The target is the sulfate transporter/antisigma-factor antagonist STAS from Pseudonocardia.

Target sequence: MEEQPERVSSPSEWHSAEGEARAVWLRPGVVCVSLTGEIDLLNCDGMGRWLEGLPADTIQLDLTGVRFLAVCGARRLAHLRAELQARSGTLRVLPPREPVIRRVLEATGPFEIVEPVVDSSG

Starting antibody Fv, numbered sequentially along each chain: VH: EVQLVESGGGLVQPKGSLKLSCAASGFTFSGYWMNWVRQAPGKGLEWVARIESDSTDYATYYADSVKDRFTISRDDSQSMLYLQMNNLKTEDTAMYYCVRDEFIVDDYVVSLYFDYWGQGTLVTVSA VL: DIQMTQSTSSLSASLGDRVTISCRASQDIYNYLNWYQQKPDGTVKVLIYYANKLESGVPSRFSGSGSGTDYSLTISNLEQEDIATYFCQQEKDDPRTFGGGTKLEIK

Backbone model:
Amino acid sequence: MEEQPERVSSPSEWHSAEGEARAVWLRPGVVCVSLTGEIDLLNCDGMGRWLEGLPADTIQLDLTGVRFLAVCGARRLAHLRAELQARSGTLRVLPPREPVIRRVLEATGPFEIVEPVVDSSG
Amino acid sequence: EVQLVESGGGLVQPKGSLKLSCAASGFTFSGYWMNWVRQAPGKGLEWVARIESDSTDYATYYADSVKDRFTISRDDSQSMLYLQMNNLKTEDTAMYYCVRDEFIVDDYVVSLYFDYWGQGTLVTVSA
Amino acid sequence: DIQMTQSTSSLSASLGDRVTISCRASQDIYNYLNWYQQKPDGTVKVLIYYANKLESGVPSRFSGSGSGTDYSLTISNLEQEDIATYFCQQEKDDPRTFGGGTKLEIK
């Protein structure tokens, strides 16, 4: 019989059992994507395909809500960067706070890391 | 052989300053994150600071207890790690360890841990 | 900050015993947990990383277990050289915090 999906992905939202993403368009061709939850072997390909399908020249990726990022997830992000570069686009990553995630991005990069601009105390 | 040798510890009065050094050898220093970890006499271990590699523009992170008073830095051409300590307090009295941050990929997991520790340099902050 | 608690500060056991040292995190750390041994002379080495993976060169009588917030280090067949203080340490978030340590003595 039919299985009922628990959550439905769309052009503005990606859903899986363990991880999610939301796209917020800042302007035509520029999207901010917030990734949350856990990215593992079960969902990393789905995440990658959804990100690659976004009609964007620039993707700003916010990983601060990610609790776990498997190596396969980081490799999908590296592939996304390469695909964007091939069409003269850009992947910009907000700096994750978890040391393991920072280290795996360093190892699979280089990624363009963009410091948050909201810190006006400096 | 990996070696980490700290120096620059000593006796200093409160509100004084010291600069610690760590000479690294036996590995490609620029490829590693580096840390300072301290241990007050008779107490446990406390992480103090980290400095990353040039791929993150040498990003730095500090424990709240030392933030705005201590500055971690590195010189990759000389394989040196530094800790500038300003406005010292009696609670900064500790053995200070230079520590290498190892990263390993095991199956699909990335892990960090402190694999090599120096012998330490003692800082005593006393009136 | 993630607080790491080792509820037992000191522990005595006999040679050949099995000893278990506990560590609790204030929140889920997703197995990002290491164990360190500090010998009486102050030298420190890593024993276990990622909760249960044995560092190269560490005797197999050391093992780690746990998940979520609760973790353990087990030493089987206790030997004289195992006199040390044992620290857990989380690597999930900055600041990377240590437990208070458990001092192991041989009676």

All structures and binding effects here are computed estimates, and none has been tested in the lab.

The first variant is heavy Trp33Gly, in CDR-H1. The tryptophan lies against the target's Pro99, Arg102 and Arg103 and hydrogen bonds to its Glu106. With this mutation, the binder is predicted to hold the target about as firmly as before, so the starting design remains the parent. Glycine makes no lasting contact, and heavy Ser53 and Ser55 lose their hydrogen bonds to target Glu106. New interactions may compensate: light Glu91 forms a salt bridge with target Arg103, and heavy Asp107 makes a backbone hydrogen bond with target Cys72.

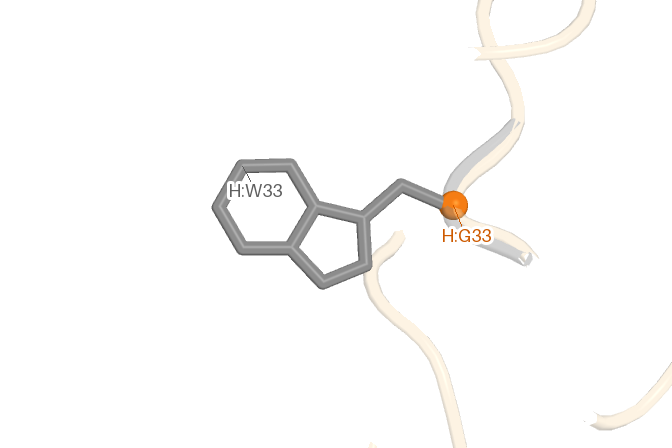
Heavy Trp33Gly with the parent laid onto the variant's pose, in the close-up colours of gray for the old side chain, orange for the new and blue for target residues, though none is near enough to draw here. Here and below, any dashes link polar atoms that lie close in one sampled model; the discussion ignores those that don't recur across predictions.

Light Tyr30Asp changes a CDR-L1 tyrosine that rests on the target's Glu38 and Arg67 and hydrogen bonds to the arginine. The predicted result is a large setback. The variant has no reliable placement on the target, so any explanation is tentative. Aspartate could pair with Arg67 in principle, but it gives up the ring's reach and surface and brings a negative charge near Glu38.

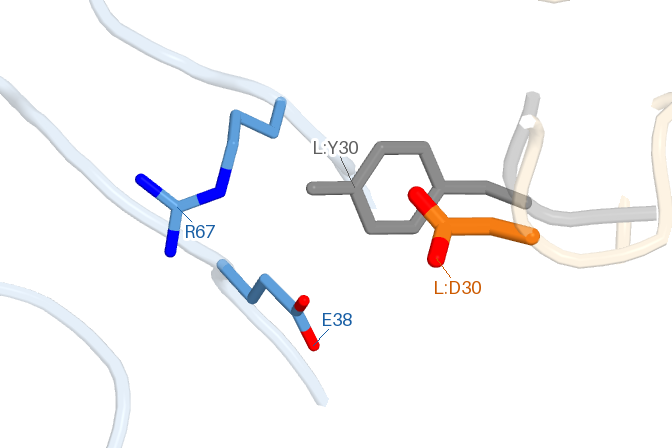
Light Tyr30Asp laid onto the parent's pose, with target Glu38 and Arg67.

Heavy Arg50Phe replaces a CDR-H2 arginine that sits close to another positive charge, the target's Arg102. This variant is expected to bind about as well as the parent and is not kept. Phenylalanine finds no stable contact, while heavy Trp33 loses its hold on target Pro99 and Glu106, and heavy Ser55 no longer packs against Glu106. Those losses may cancel any relief from repulsion.

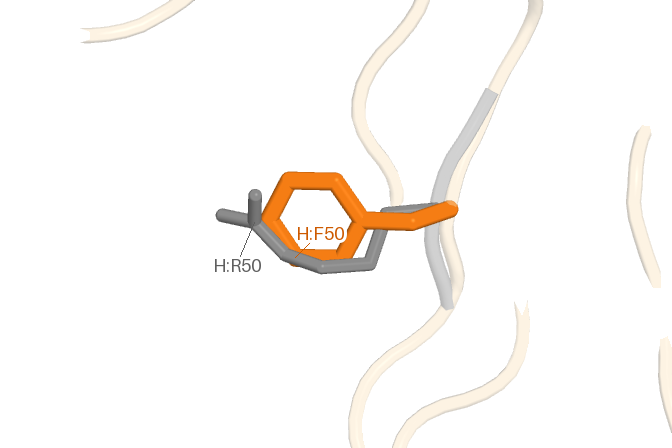
Heavy Arg50Phe, with the parent laid onto the variant's pose.

In CDR-H3, heavy Leu112Glu swaps out a leucine nestled against target Pro99, Val100 and Arg103. The modelled binder holds the target just as firmly, and the parent stands. Glutamate keeps only Arg103, now with a salt bridge. Elsewhere, heavy Val105 reaches target Ala107 and light Asp93 pairs with target Arg97, but heavy Trp33 and Ser53 lose their hydrogen bonds to target Glu106. The gains and losses appear to balance.

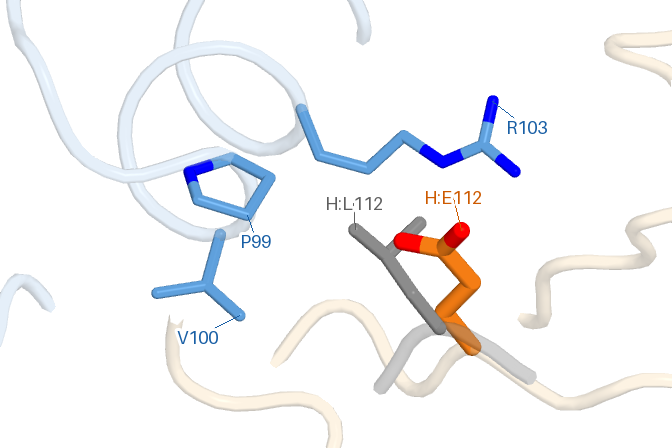
Heavy Leu112Glu with target Pro99, Val100 and Arg103.

Heavy Leu112Trp puts a large aromatic side chain in place of that same leucine. The variant is expected to bind far worse, and it settles into no trustworthy pose. Since glutamate is tolerated here, the likely problem is size: the space beside target Pro99, Val100 and Arg103 may be too tight for an indole ring.

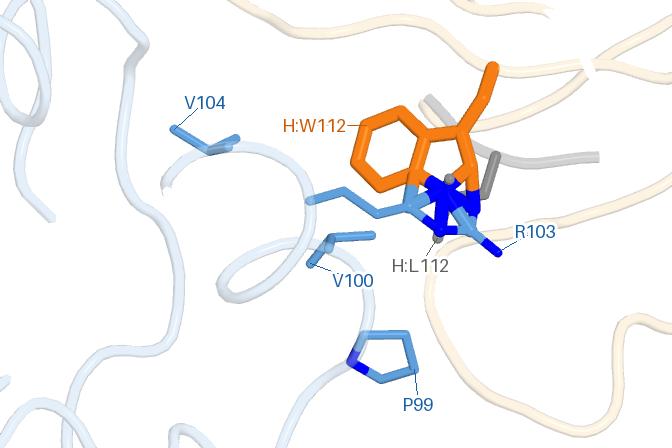
Heavy Leu112Trp with target Pro99, Val100, Arg103 and Val104.

Heavy Glu52Gln alters the CDR-H2 glutamate that forms a salt bridge with target Arg102. With glutamine, the binder is predicted to hold the target much less firmly, and its position becomes uncertain. The two side chains are nearly the same shape, which points to the negative charge as the feature that matters.

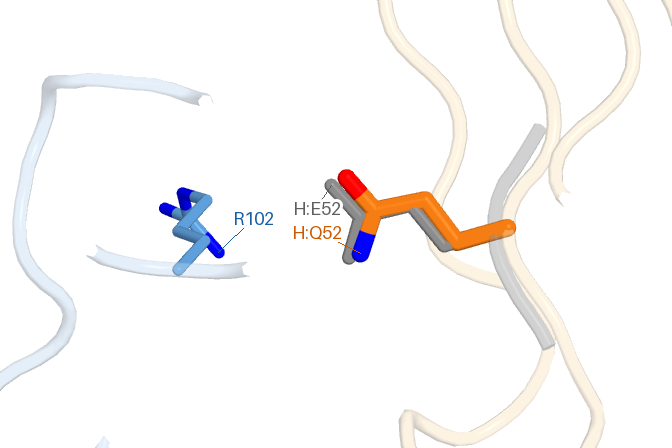
Heavy Glu52Gln with target Arg102.

Heavy Phe103Leu changes a CDR-H3 ring that leans on the target's helical residues Arg103 and Ala107. The computed verdict is a setback, with no dependable pose from which to read new contacts. Leucine is still hydrophobic, but it plausibly covers less of the helix and lacks the flat face that an aromatic ring can offer an arginine.

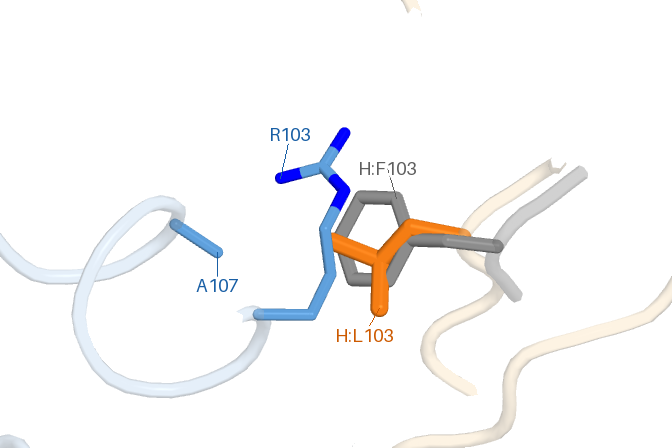
Heavy Phe103Leu with target Arg103 and Ala107.

Heavy Val105Ile lengthens a CDR-H3 side chain that only grazes target Val71. This variant is predicted to bind far better and becomes the new parent. Isoleucine packs against both Val71 and Val104 of the target. Its extra methylene seems to close a gap at this hydrophobic patch while keeping valine's branched shape.

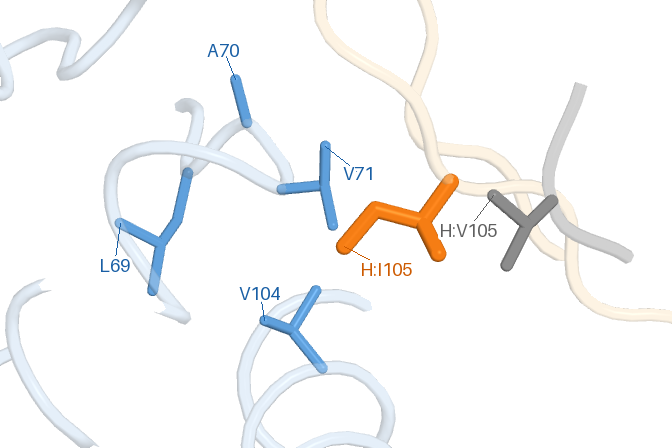
Heavy Val105Ile with target Leu69, Ala70, Val71 and Val104.

Next door, heavy Asp106Tyr replaces a residue whose backbone, in the new parent, hydrogen bonds to the backbone of target Val71. With tyrosine, the modelled grip is much weaker. The new residue makes no steady contact, and heavy Ile105 comes away from target Val71. A bulky ring probably shifts this stretch of the loop, showing how a side chain can matter even where the contact runs through the backbone.

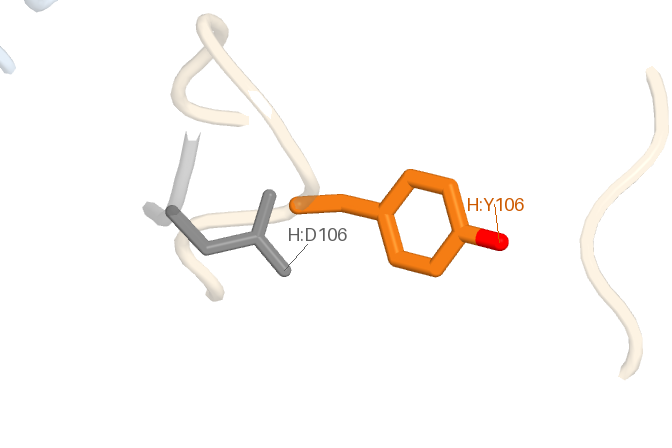
Heavy Asp106Tyr, with the parent laid onto the variant's pose.

Light Asp93Ser removes a negative charge in CDR-L3 that sits near the target's Glu98, itself negative. The prediction is a neutral change, and the mutation is not carried forward. Serine just brushes target Pro99. The repulsion may have been mild to begin with, and little is gained in its place.

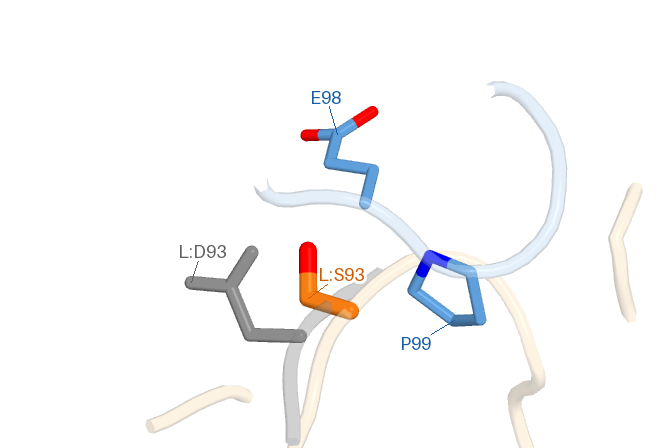
Light Asp93Ser with target Glu98 and Pro99.

Heavy Leu112Trp now returns on the parent carrying heavy Ile105, where the leucine still contacts target Pro99, Val100 and Arg103. The variant is predicted to bind far worse, again without a convincing pose. The same result in both backgrounds supports the idea that this position has limited room.

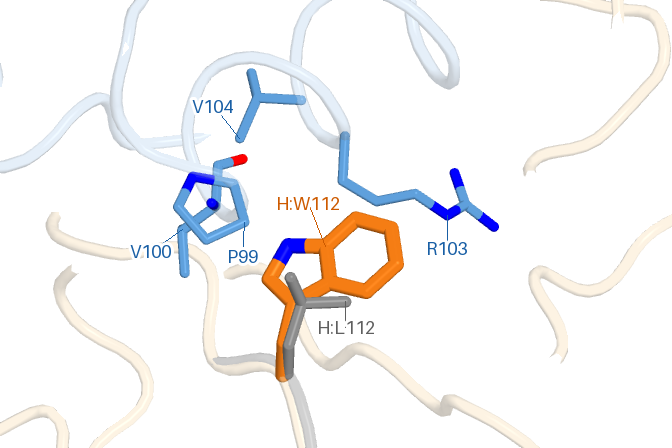
Heavy Leu112Trp laid onto the Ile105 parent's pose, with target Pro99, Val100, Arg103 and Val104.

Heavy Phe103Ile revisits the phenylalanine, which in the current parent spans target Arg103, Val104 and Ala107. With isoleucine, the binder is expected to hold the target far less firmly. Only the contact with Arg103 survives. Taken with the leucine variant, this suggests that hydrophobicity alone is not enough and that the ring's breadth is needed to cover the helix.

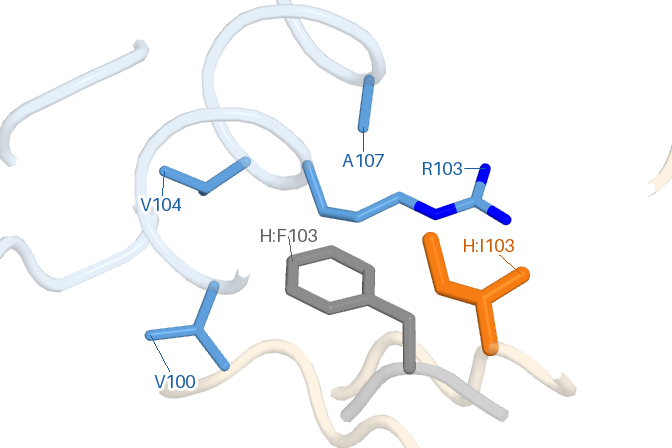
Heavy Phe103Ile with target Val100, Arg103, Val104 and Ala107.

Heavy Asp107Met changes a CDR-H3 aspartate that touches target Leu41 and hydrogen bonds to the backbone of target Cys72. In the prediction, this is a major setback. Methionine still meets Leu41, but the hydrogen bond is gone and heavy Tyr108 loses its own contact with that leucine. The short polar side chain likely pins the loop in a way that a flexible, greasy one cannot.

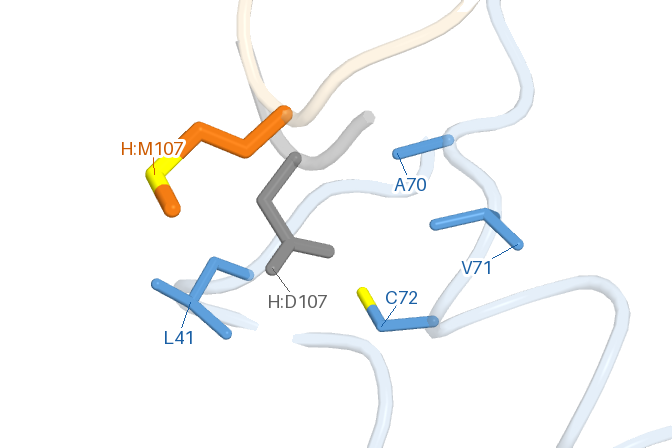
Heavy Asp107Met with target Leu41, Ala70, Val71 and Cys72.

Heavy Asp106Ser places a small, uncharged residue at the position that bonds backbone to backbone with target Val71. This variant is predicted to bind better and takes over as the parent. The hydrogen bond is preserved, and the only other difference is that light Asp94 no longer touches target Pro99, so the contacts do not explain the gain. Given the tyrosine result, a compact side chain may simply suit the loop here.

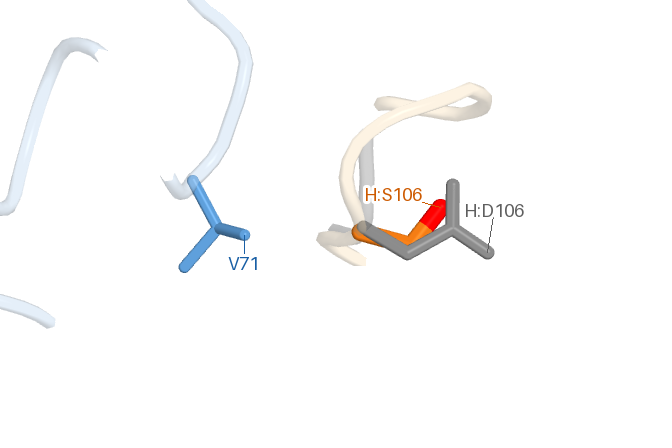
Heavy Asp106Ser with target Val71.

The best design overall carries heavy Val105Ile and heavy Asp106Ser. It is predicted to bind far better than the starting antibody, with a confidently modelled interface.

Final sequence: VH: EVQLVESGGGLVQPKGSLKLSCAASGFTFSGYWMNWVRQAPGKGLEWVARIESDSTDYATYYADSVKDRFTISRDDSQSMLYLQMNNLKTEDTAMYYCVRDEFIISDYVVSLYFDYWGQGTLVTVSA VL: DIQMTQSTSSLSASLGDRVTISCRASQDIYNYLNWYQQKPDGTVKVLIYYANKLESGVPSRFSGSGSGTDYSLTISNLEQEDIATYFCQQEKDDPRTFGGGTKLEIK

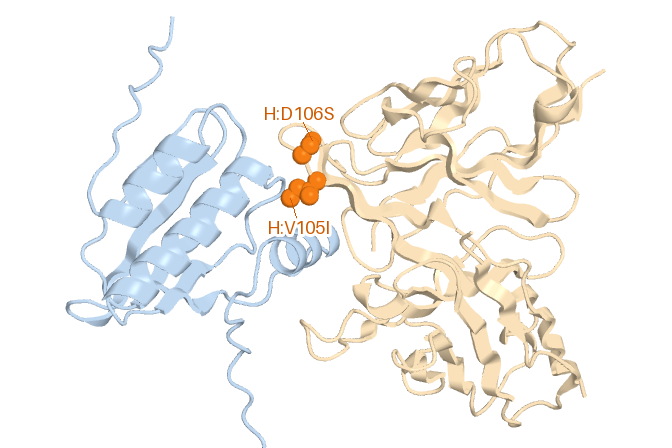
The final complex, with the target in pale blue, the binder in pale orange and the side chains that differ from the start as orange spheres.

The predictions favor a binder whose CDR-H3 fits closely over the target's Val71, Cys72 and the helix from Pro99 to Ala107. That means isoleucine at heavy 105 to reach target Val71 and Val104, a small residue such as serine at heavy 106 to sit backbone to backbone with Val71, and aspartate at heavy 107 to bond with the Cys72 backbone. Heavy 103 does best with an aromatic ring across target Arg103, Val104 and Ala107, and heavy 112 with a medium-sized side chain, either leucine or glutamate. Beyond that loop, the models favor a negative charge at heavy 52 for target Arg102 and tyrosine at light 30 beside target Arg67.

The changes to avoid are bulky rings at heavy 106 or 112, aliphatic substitutes at heavy 103, methionine at heavy 107, loss of the charge at heavy 52 and aspartate at light 30. Removing the like charges at heavy 50 and light 93 brings no predicted benefit, and even the well-connected heavy Trp33 can be replaced at little computed cost.